Interviewer: The target is a YbaB/EbfC DNA-binding family protein from Mycolicibacterium thermoresistibile.

Target sequence: MTADRPVSGLPHLLGEARRFDAAMARARARLTILDDALDELGAVRGRAASPCGHAAAEVDHTGCLIGLTLTPAAARLDPGRVGDLIVETSTAAVQDLHRRRCRSVRELIAQLGVN

Starting antibody Fv, heavy and light chains: VH: QVQLQQPGAELVKPGASVKLSCKASGYDFTVYFMHWVKQRPGRGLEWIGRILPFLNAKKYNEKFKSKATLTVDKPSSTAYMQLSSLTSEDSAVYYCARDDDYYDYSDLYWGQGTTLTVSS VL: QAVVTQESALTTSPGETVTLTCRSSTGAVTTRNYANWVQEKPDHLFTGLIGGTNNRVPGVPARFSGSLIGDKAALTITGAQTEDEAIYFCALRSRGLWVFGGGTKLTVL

The two are predicted to dock like this:
């Protein structure tokens, strides 16, 4: 009788432990990517200025208007035109928000390797 | 034990490109983020970006998006950073660093740095 | 873009307790910023000390500890030693981006 090598099960168990550790590390890395993307999406803002330069708007990640700036020259415009300018500029800020959100989502998908 | 090997120095001319290397050993290179950091004297440290080898997932500091390109060679466990259109502002020490865990993020394992000199 | 601010220099004596701080221009530092503390000694010798706000890197002496104090991340050296004379950087993470502070030069006299 020879007291040789360990039973064949030990190398198998060590191999399974290494596969489990690698799978956990890959999952943690993907969670890092997702967590970063969620933080980025919550911080995104939309911004626009009117072509005439009289108005600028900023919206938060929900589309809520959080900033509106009018030049002194805008105060000399007809009130109805100022109203239209505000609506147009705010709408452009929301469109900018959508573009930035789409870019962030595309970058997330690319990082995760999902197609 | 984790080791990150970087060349000590690189001398290059303005306008050229350079590819800095970081050879990793002692761990599974594919599943941890590799970070790159720039140090100029008196200017502190600037984070350039990171790459996750098994997904080839990259994220850059906006300041460096047009300057730096991160790649890996998984068989050799080597990370690369290419710097393009070199100017004197690119003269610095460049480090690679591996973090150790998702929730314990630390740049625990630093390379010794490569001193890049951009000179006529 | 966030700016991370540290004391430019601090002086302490052997055996004393000193605290270095790290603040963000974008708001209070929280555990979600995963504050890291890194020591630089002469000839670009970088050693990680603390990750994830308060997790001491294995092999780092117990006199180093990390915490949140008010709106800032903090590195505390309890019983400073002459070999602790170095530059200490903090790094804060947000949205997968890291921002380093300017570093604190610690002098131990």
């Amino acid at each position: 009788m020879t007291a040789d090598r360990p039973v064949s099960g030990l190398p198998h168990l060590l191999g399974e432990a290494r596969r489990f550790d690698a799978a956990m590390a890959r999952a943690r890395a993907r969670l890092t990517i997702l967590d970063d993307a969620l933080d980025e999406l919550g911080a995104v803002r939309g911004r626009a200025a009117s072509p005439c330069g009289h108005a600028a708007a900023e919206v938060d990640h929900t589309g809520c208007l959080i900033g509106l700036t009018l030049t002194p020259a805008a105060a000399r415009l007809d009130p109805g035109r100022v109203g239209d300018l505000i609506v147009e500029t705010s709408t452009a800020a929301v469109q900018d928000l959508h573009r930035r959100r789409c870019r962030s989502v595309r970058e997330l998908i690319a990082q995760l390797g999902v197609n | 034990q984790v080791q990150l090997q970087q060349p000590g120095a690189e001398l290059v001319k303005p306008g050229a490109s350079v590819k800095l290397s970081c050879k990793a050993s002692g761990y599974d290179f594919t599943v941890y983020f590799m970070h790159w950091v720039k140090q100029r004297p008196g200017r502190g440290l600037e984070w350039i970006g990171r790459i996750l080898p098994f997904l080839n997932a990259k994220k850059y500091n906006e300041k460096f998006k047009s300057k730096a390109t991160l790649t890996v060679d998984k068989p050799s466990s080597t990370a690369y950073m290419q710097l393009s259109s070199l100017t004197s502002e690119d003269s610095a020490v460049y480090y690679c660093a591996r973090d150790d865990d998702y929730y314990d993020y630390s740049d625990l394992y630093w390379g010794q740095g490569t001193t890049l000199t951009v000179s006529s | 873009q966030a700016v991370v601010t540290q004391e430019s220099a601090l002086t302490t004596s052997p055996g004393e307790t000193v605290t270095l701080t790290c603040r963000s221009s974008t708001g209070a530092v929280t555990t979600r910023n995963y504050a890291n503390w890194v020591q630089e000694k002469p000839d670009h010798l970088f050693t990680g000390l603390i990750g994830g706000t308060n997790n001491r890197v294995p092999g780092v002496p117990a006199r180093f500890s990390g915490s949140l104090i008010g709106d800032k991340a903090a590195l505390t050296i309890t019983g400073a030693q002459t070999e602790d004379e170095a530059i200490y950087f903090c790094a804060l993470r947000s949205r997968g981006l890291w921002v380093f502070g300017g570093g604190t030069k610690l002098t131990v006299l």

Designer: All structures and outcomes here are model predictions, and none has been checked by experiment.

Interviewer: Numbering each chain sequentially, what happens with heavy L55I and A57Y, both in CDR-H2?

Designer: The design is a far poorer predicted binder than the start, which remains the current lead. Heavy L55 originally rests against the target's R30 and L112, and heavy A57 against its Q111. The mutant has no reliable pose, so I can't describe new contacts or blame either mutation individually.

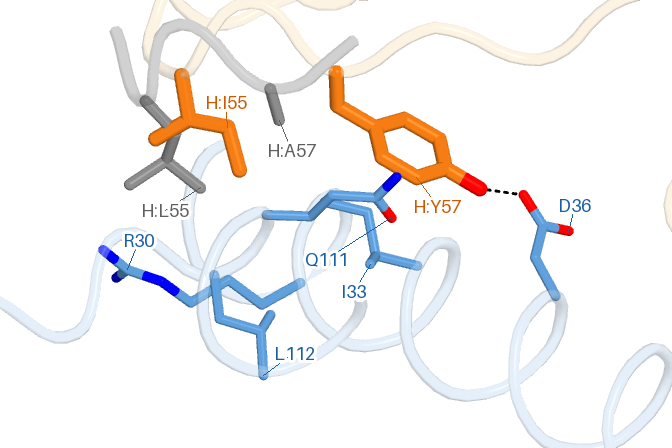
Heavy L55I and A57Y near target R30, I33, Q111 and L112, with old side chains gray, new ones orange and target residues blue. These views use one predicted model apiece and draw its polar contacts as dashes; the text follows the consensus of the predictions, so the two can differ.

Interviewer: What about heavy L55Y with Y102F?

Designer: That pair is inferior by the score. Heavy Y102, in CDR-H3, lies against the target's R28 and T32 in the current lead. Phenylalanine removes its hydroxyl, while tyrosine puts a ring in place of heavy L55. The model again cannot place the antibody with confidence, leaving the cause open.

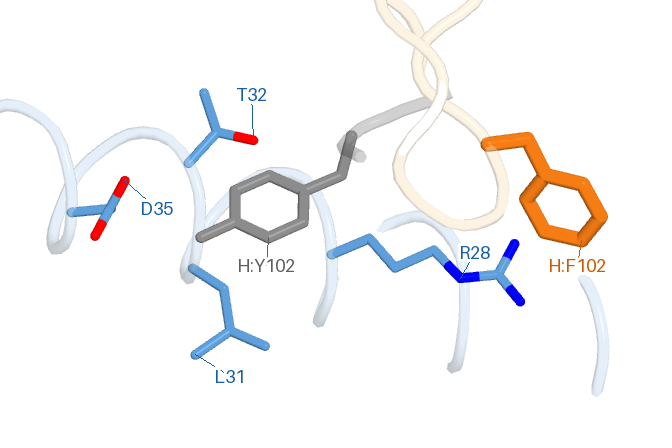
Heavy Y102F, laid onto the earlier design's pose, beside target R28, L31, T32 and D35.

Interviewer: How do heavy F33Q and Y105N fare?

Designer: They leave the score about level, and the current lead stays. Heavy F33, in CDR-H1, covers the target's A29, T32 and I33, whereas glutamine only grazes T32, I33 and D36. Heavy 105 has no persistent contact either way. Heavy L52 picks up target I33, and heavy R50 trades its salt bridge with target D36 for a hydrogen bond to Q111. These shifts, or Y105N, may offset the lost packing.

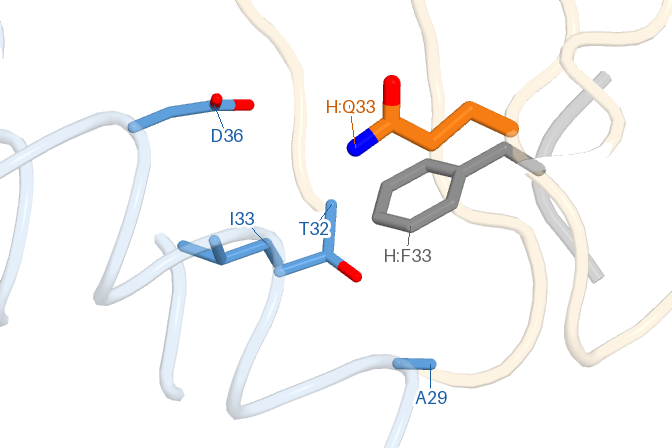
Heavy F33Q with target A29, T32, I33 and D36.

Interviewer: And heavy L55F alone?

Designer: Predicted binding is far poorer, and no dependable pose emerges. This time the loss belongs to one mutation. Phenylalanine is hydrophobic like leucine, so I infer that the spot by the target's R30 and L112 is sensitive to size and shape.

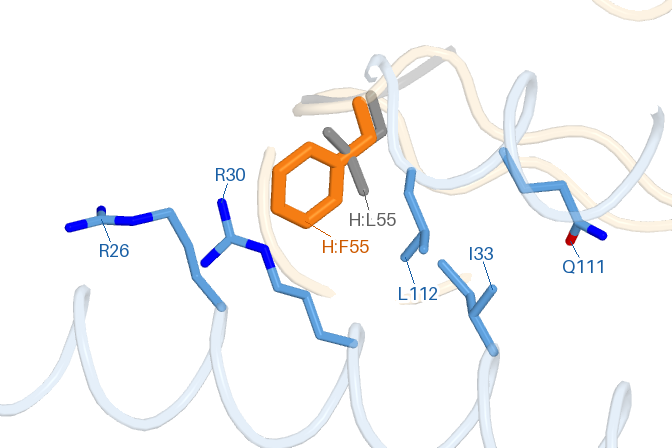
Heavy L55F with target R26, R30, I33, Q111 and L112.

Interviewer: What does heavy F33L do?

Designer: It gives a poorer predicted binder. Where the ring spans the target's A29, T32 and I33, leucine just brushes T32. Heavy V31 also loses target R26. Heavy L52 gains target I33 and heavy R50 moves from D36 to Q111, as with glutamine, but the design still falls behind. Hydrophobicity alone seems insufficient to replace the ring.

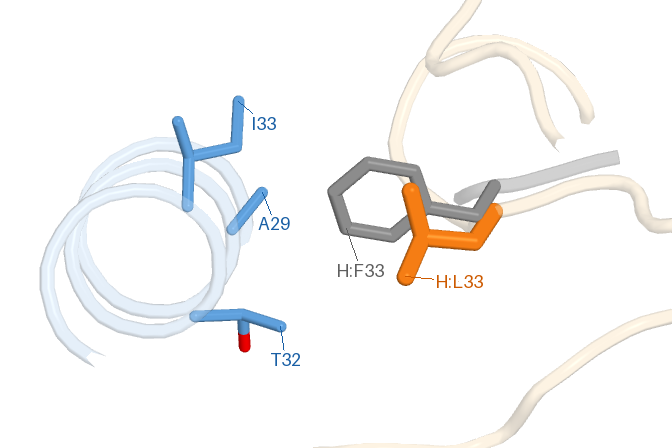
Heavy F33L with target A29, T32 and I33.

Interviewer: How about heavy K58A, in CDR-H2?

Designer: By the score, it is inferior to the current lead. Lysine and alanine both make only glancing contact with the target's Q111, so the contacts don't explain the drop.

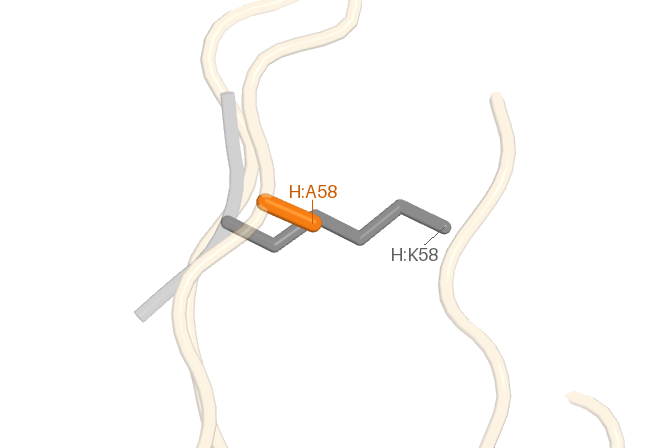
Heavy K58A, with no target residue close enough to be drawn.

Interviewer: What comes of heavy R50N, in the same loop?

Designer: A poorer predicted binder results. The arginine forms a salt bridge with the target's D36, while asparagine holds no steady contact. Heavy F33 also loses target A29, although heavy Y103 gains R28. The shorter, neutral side chain probably lacks the reach to engage either D36 or Q111, arginine's partner in some other designs.

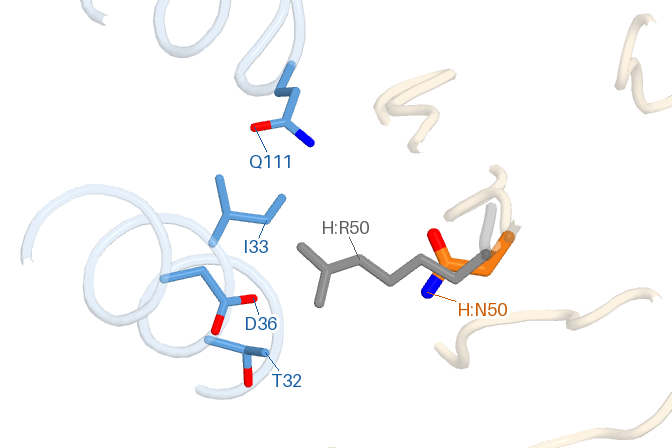
Heavy R50N with target T32, I33, D36 and Q111.

Interviewer: And heavy F54L together with light R93K?

Designer: The combination is inferior by the score. Heavy F54, in CDR-H2, lies against the target's R26 and R30, and leucine keeps only R26. In CDR-L3, the lysine preserves the salt bridge with target D36 and packs against it too, while heavy R50 gains a hydrogen bond to Q111. Aromatic rings sit well against arginines, so losing the ring is a plausible cause, but neither mutation is isolated.

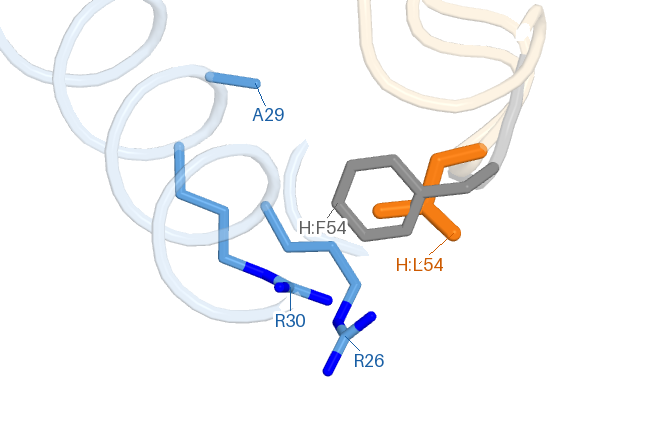
Heavy F54L with target R26, A29 and R30.

Interviewer: What happens with heavy Y32R and D104R?

Designer: This design is a better predicted binder and becomes the current lead, so both mutations carry forward. Neither original residue contacts the target steadily. Heavy R32, in CDR-H1, now skims the target's A25, and heavy R104, in CDR-H3, still has no stable partner. Heavy R50 switches from target D36 to Q111. The contacts explain little, though added positive charge may suit the target's acidic D35, D36, D39 and E40.

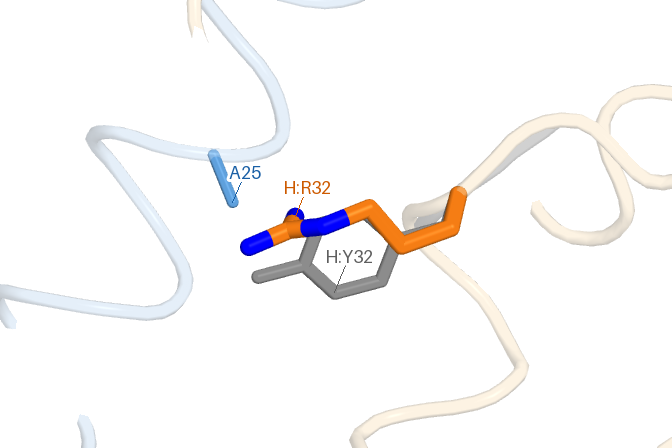
Heavy Y32R with target A25.

Interviewer: On that background, how do heavy F33I and light G96V perform?

Designer: They are far inferior by the score. Heavy F33 covers the target's T32 and I33 in the current lead, and isoleucine retains only T32. Light G96, in CDR-L3, hardly meets target D36, whereas valine presses against D36 and E40. Heavy R50 regains target D36 and heavy L52 gains I33, but light R95 loses E40. Either the missing ring or a hydrophobic group among acids could be costly.

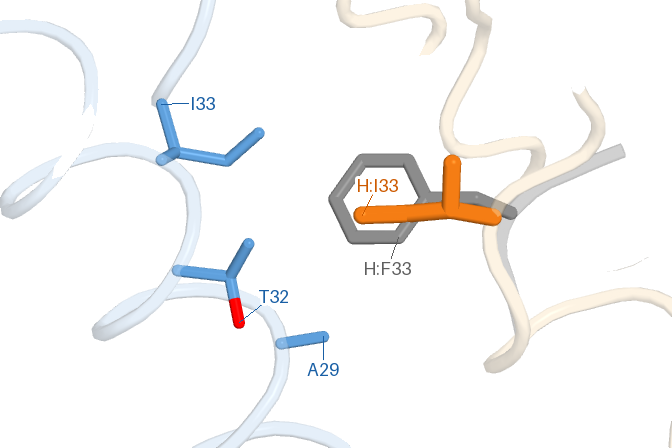
Heavy F33I with target A29, T32 and I33.

Interviewer: What about heavy L55N?

Designer: It makes a far poorer predicted binder. Leucine's packing against the target's R30 gives way to a hydrogen bond with the backbone of target Q111, which apparently cannot compensate. Since phenylalanine also does badly, the position seems to need both leucine's nonpolar character and its shape.

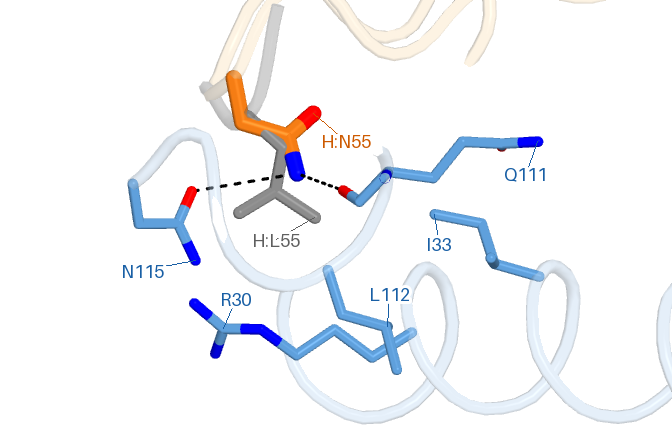
Heavy L55N with target R30, I33, Q111, L112 and N115.

Interviewer: And heavy F54W with A57F?

Designer: The score puts this design below the current lead. Tryptophan keeps the contacts with the target's R26 and R30, and heavy F57 adds target I33 to alanine's contact with Q111. However, heavy L55 loses target R30, and heavy R50 leaves Q111 for D36. Two larger neighbors may displace that leucine, though I can't separate their effects.

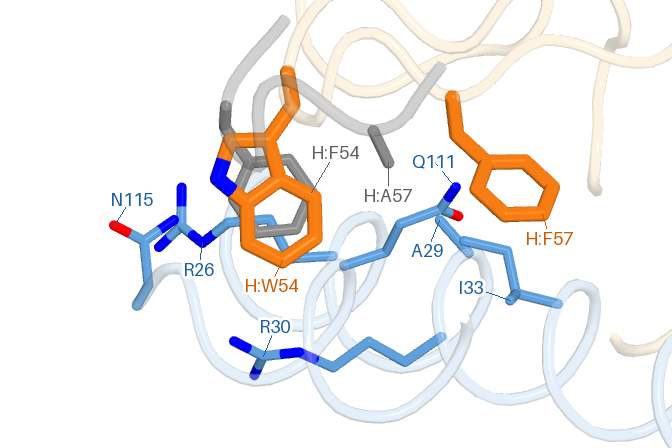
Heavy F54W and A57F with target R26, A29, R30, I33, Q111 and N115.

Interviewer: What does heavy D99N do, in CDR-H3?

Designer: It is superior by the score and joins the current lead. Neither aspartate nor asparagine touches the target consistently, yet salt bridges appear elsewhere: heavy R50 with target D36, heavy framework K65 with E107, and light R93 with D35. Light R95 loses its packing against target D39 and E40. I infer an indirect effect, in which removing a negative charge eases the approach to an acidic surface or alters the loop.

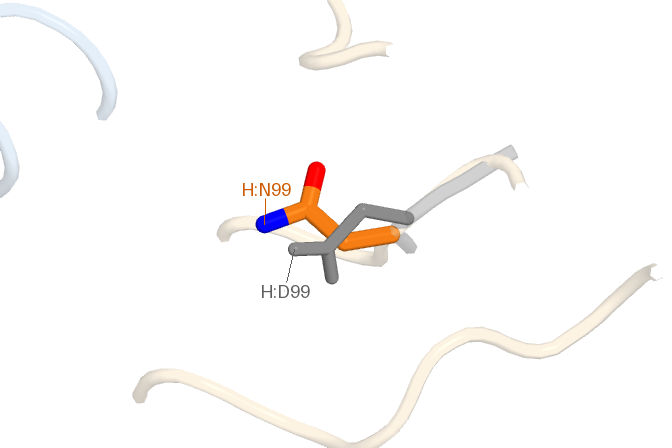
Heavy D99N, with no target residue near enough to be drawn.

Interviewer: How do heavy A57Q and R104S fare from there?

Designer: Together they make a poorer predicted binder. The glutamine touches the target's I33 as well as Q111, and heavy 104 lacks a steady contact before and after. Heavy L55 gains target L112, and heavy Y102 gains L31 and D35. Against that, heavy F33 loses target I33, heavy R50 loses Q111, and heavy K59 loses its salt bridge with E107. Crowding at heavy 57 and the lost positive charge are both possible causes.

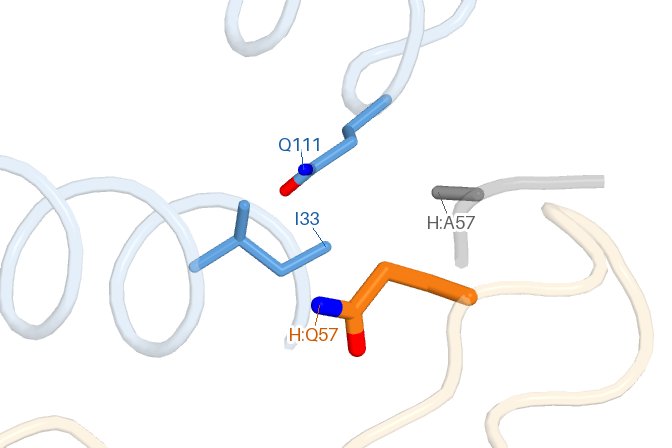
Heavy A57Q with target I33 and Q111.

Interviewer: What about heavy V31F, in CDR-H1?

Designer: That mutation is far inferior by the score. Valine sits against the target's A25, and with phenylalanine the model finds no trustworthy pose. The ring may be too large for such a close approach to the helix.

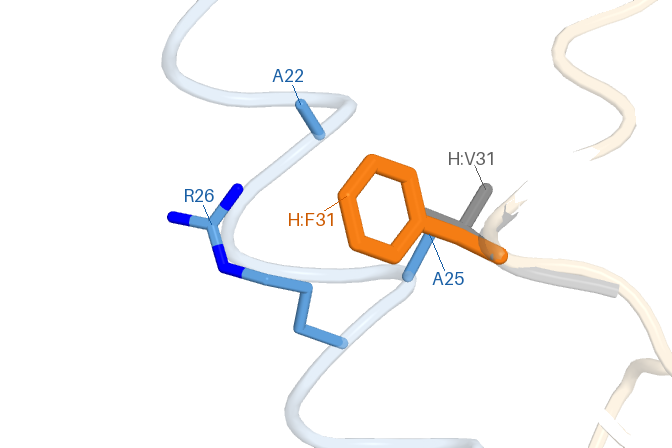
Heavy V31F with target A22, A25 and R26.

Interviewer: And light R32N with R95G?

Designer: The result is a better predicted binder, and both mutations enter the current lead. In CDR-L1, light R32's salt bridge with the target's D35 is replaced by asparagine's hydrogen bond to D39. In CDR-L3, glycine gives up arginine's packing against target A43 but keeps the backbone hydrogen bond to D39. Light R93 gains a hydrogen bond to the backbone of target D35, and heavy L55 packs against L112. Smaller residues may let these loops settle closer, though the credit can't be divided. Removing two arginines also shows that more positive charge isn't always favored.

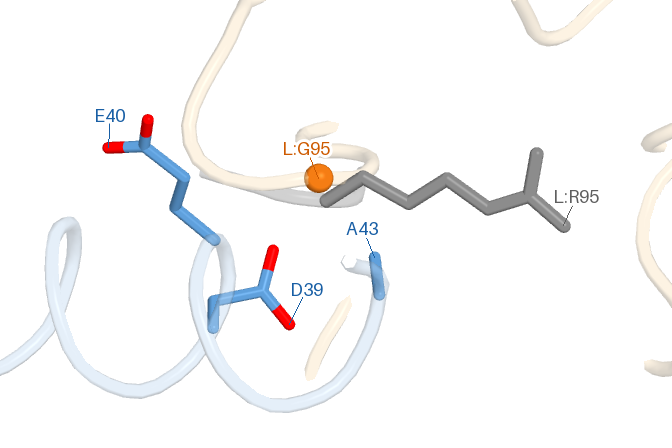
Light R95G with target D39, E40 and A43.

Interviewer: Which design is best overall?

Designer: The one carrying heavy Y32R, D99N and D104R with light R32N and R95G. It is a far better predicted binder than the start, and its interface is modelled with confidence.

Its sequence is: VH: QVQLQQPGAELVKPGASVKLSCKASGYDFTVRFMHWVKQRPGRGLEWIGRILPFLNAKKYNEKFKSKATLTVDKPSSTAYMQLSSLTSEDSAVYYCARNDDYYRYSDLYWGQGTTLTVSS VL: QAVVTQESALTTSPGETVTLTCRSSTGAVTTNNYANWVQEKPDHLFTGLIGGTNNRVPGVPARFSGSLIGDKAALTITGAQTEDEAIYFCALRSGGLWVFGGGTKLTVL

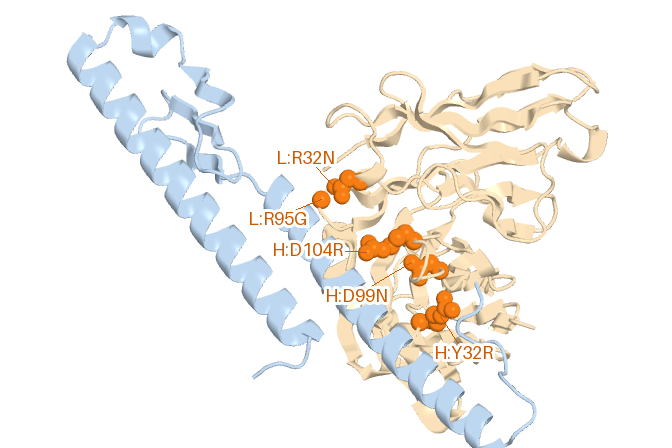
The whole final complex, with the target pale blue, the binder pale orange and side chains that differ from the start as orange spheres.

Interviewer: What does this target want from a binder?

Designer: The predictions favor closely fitted packing along the helix from target A25 to I33. That means compact heavy V31 against A25, heavy L52 against A29, and the ring of heavy F54 against R26 and R30. Heavy F33 covers target A29, T32 and I33, although glutamine is tolerated there alongside Y105N. Heavy L55 fits against target R30 and L112, with small heavy A57 and long heavy R50 meeting Q111.

For the acidic residues, they favor well-placed positive charges and hydrogen bonds. In the final model, light R93 forms salt bridges with target D35, D36 and D39, and heavy R104 now reaches D35. Heavy K59 pairs with target E40 and E107, and heavy K65 with E107. Light Y34 hydrogen-bonds to target D35, while light N32 and the backbones of light G95 and G96 bond to D39. Behind these contacts, neutral asparagine is preferred to aspartate at heavy 99.

The predictions argue against replacing heavy L55, putting a ring at heavy 31, using aliphatic residues at heavy 33, or shortening heavy R50 or K58. Enlarging heavy A57 or light G96 also looks unfavorable, though that evidence comes only from paired mutations.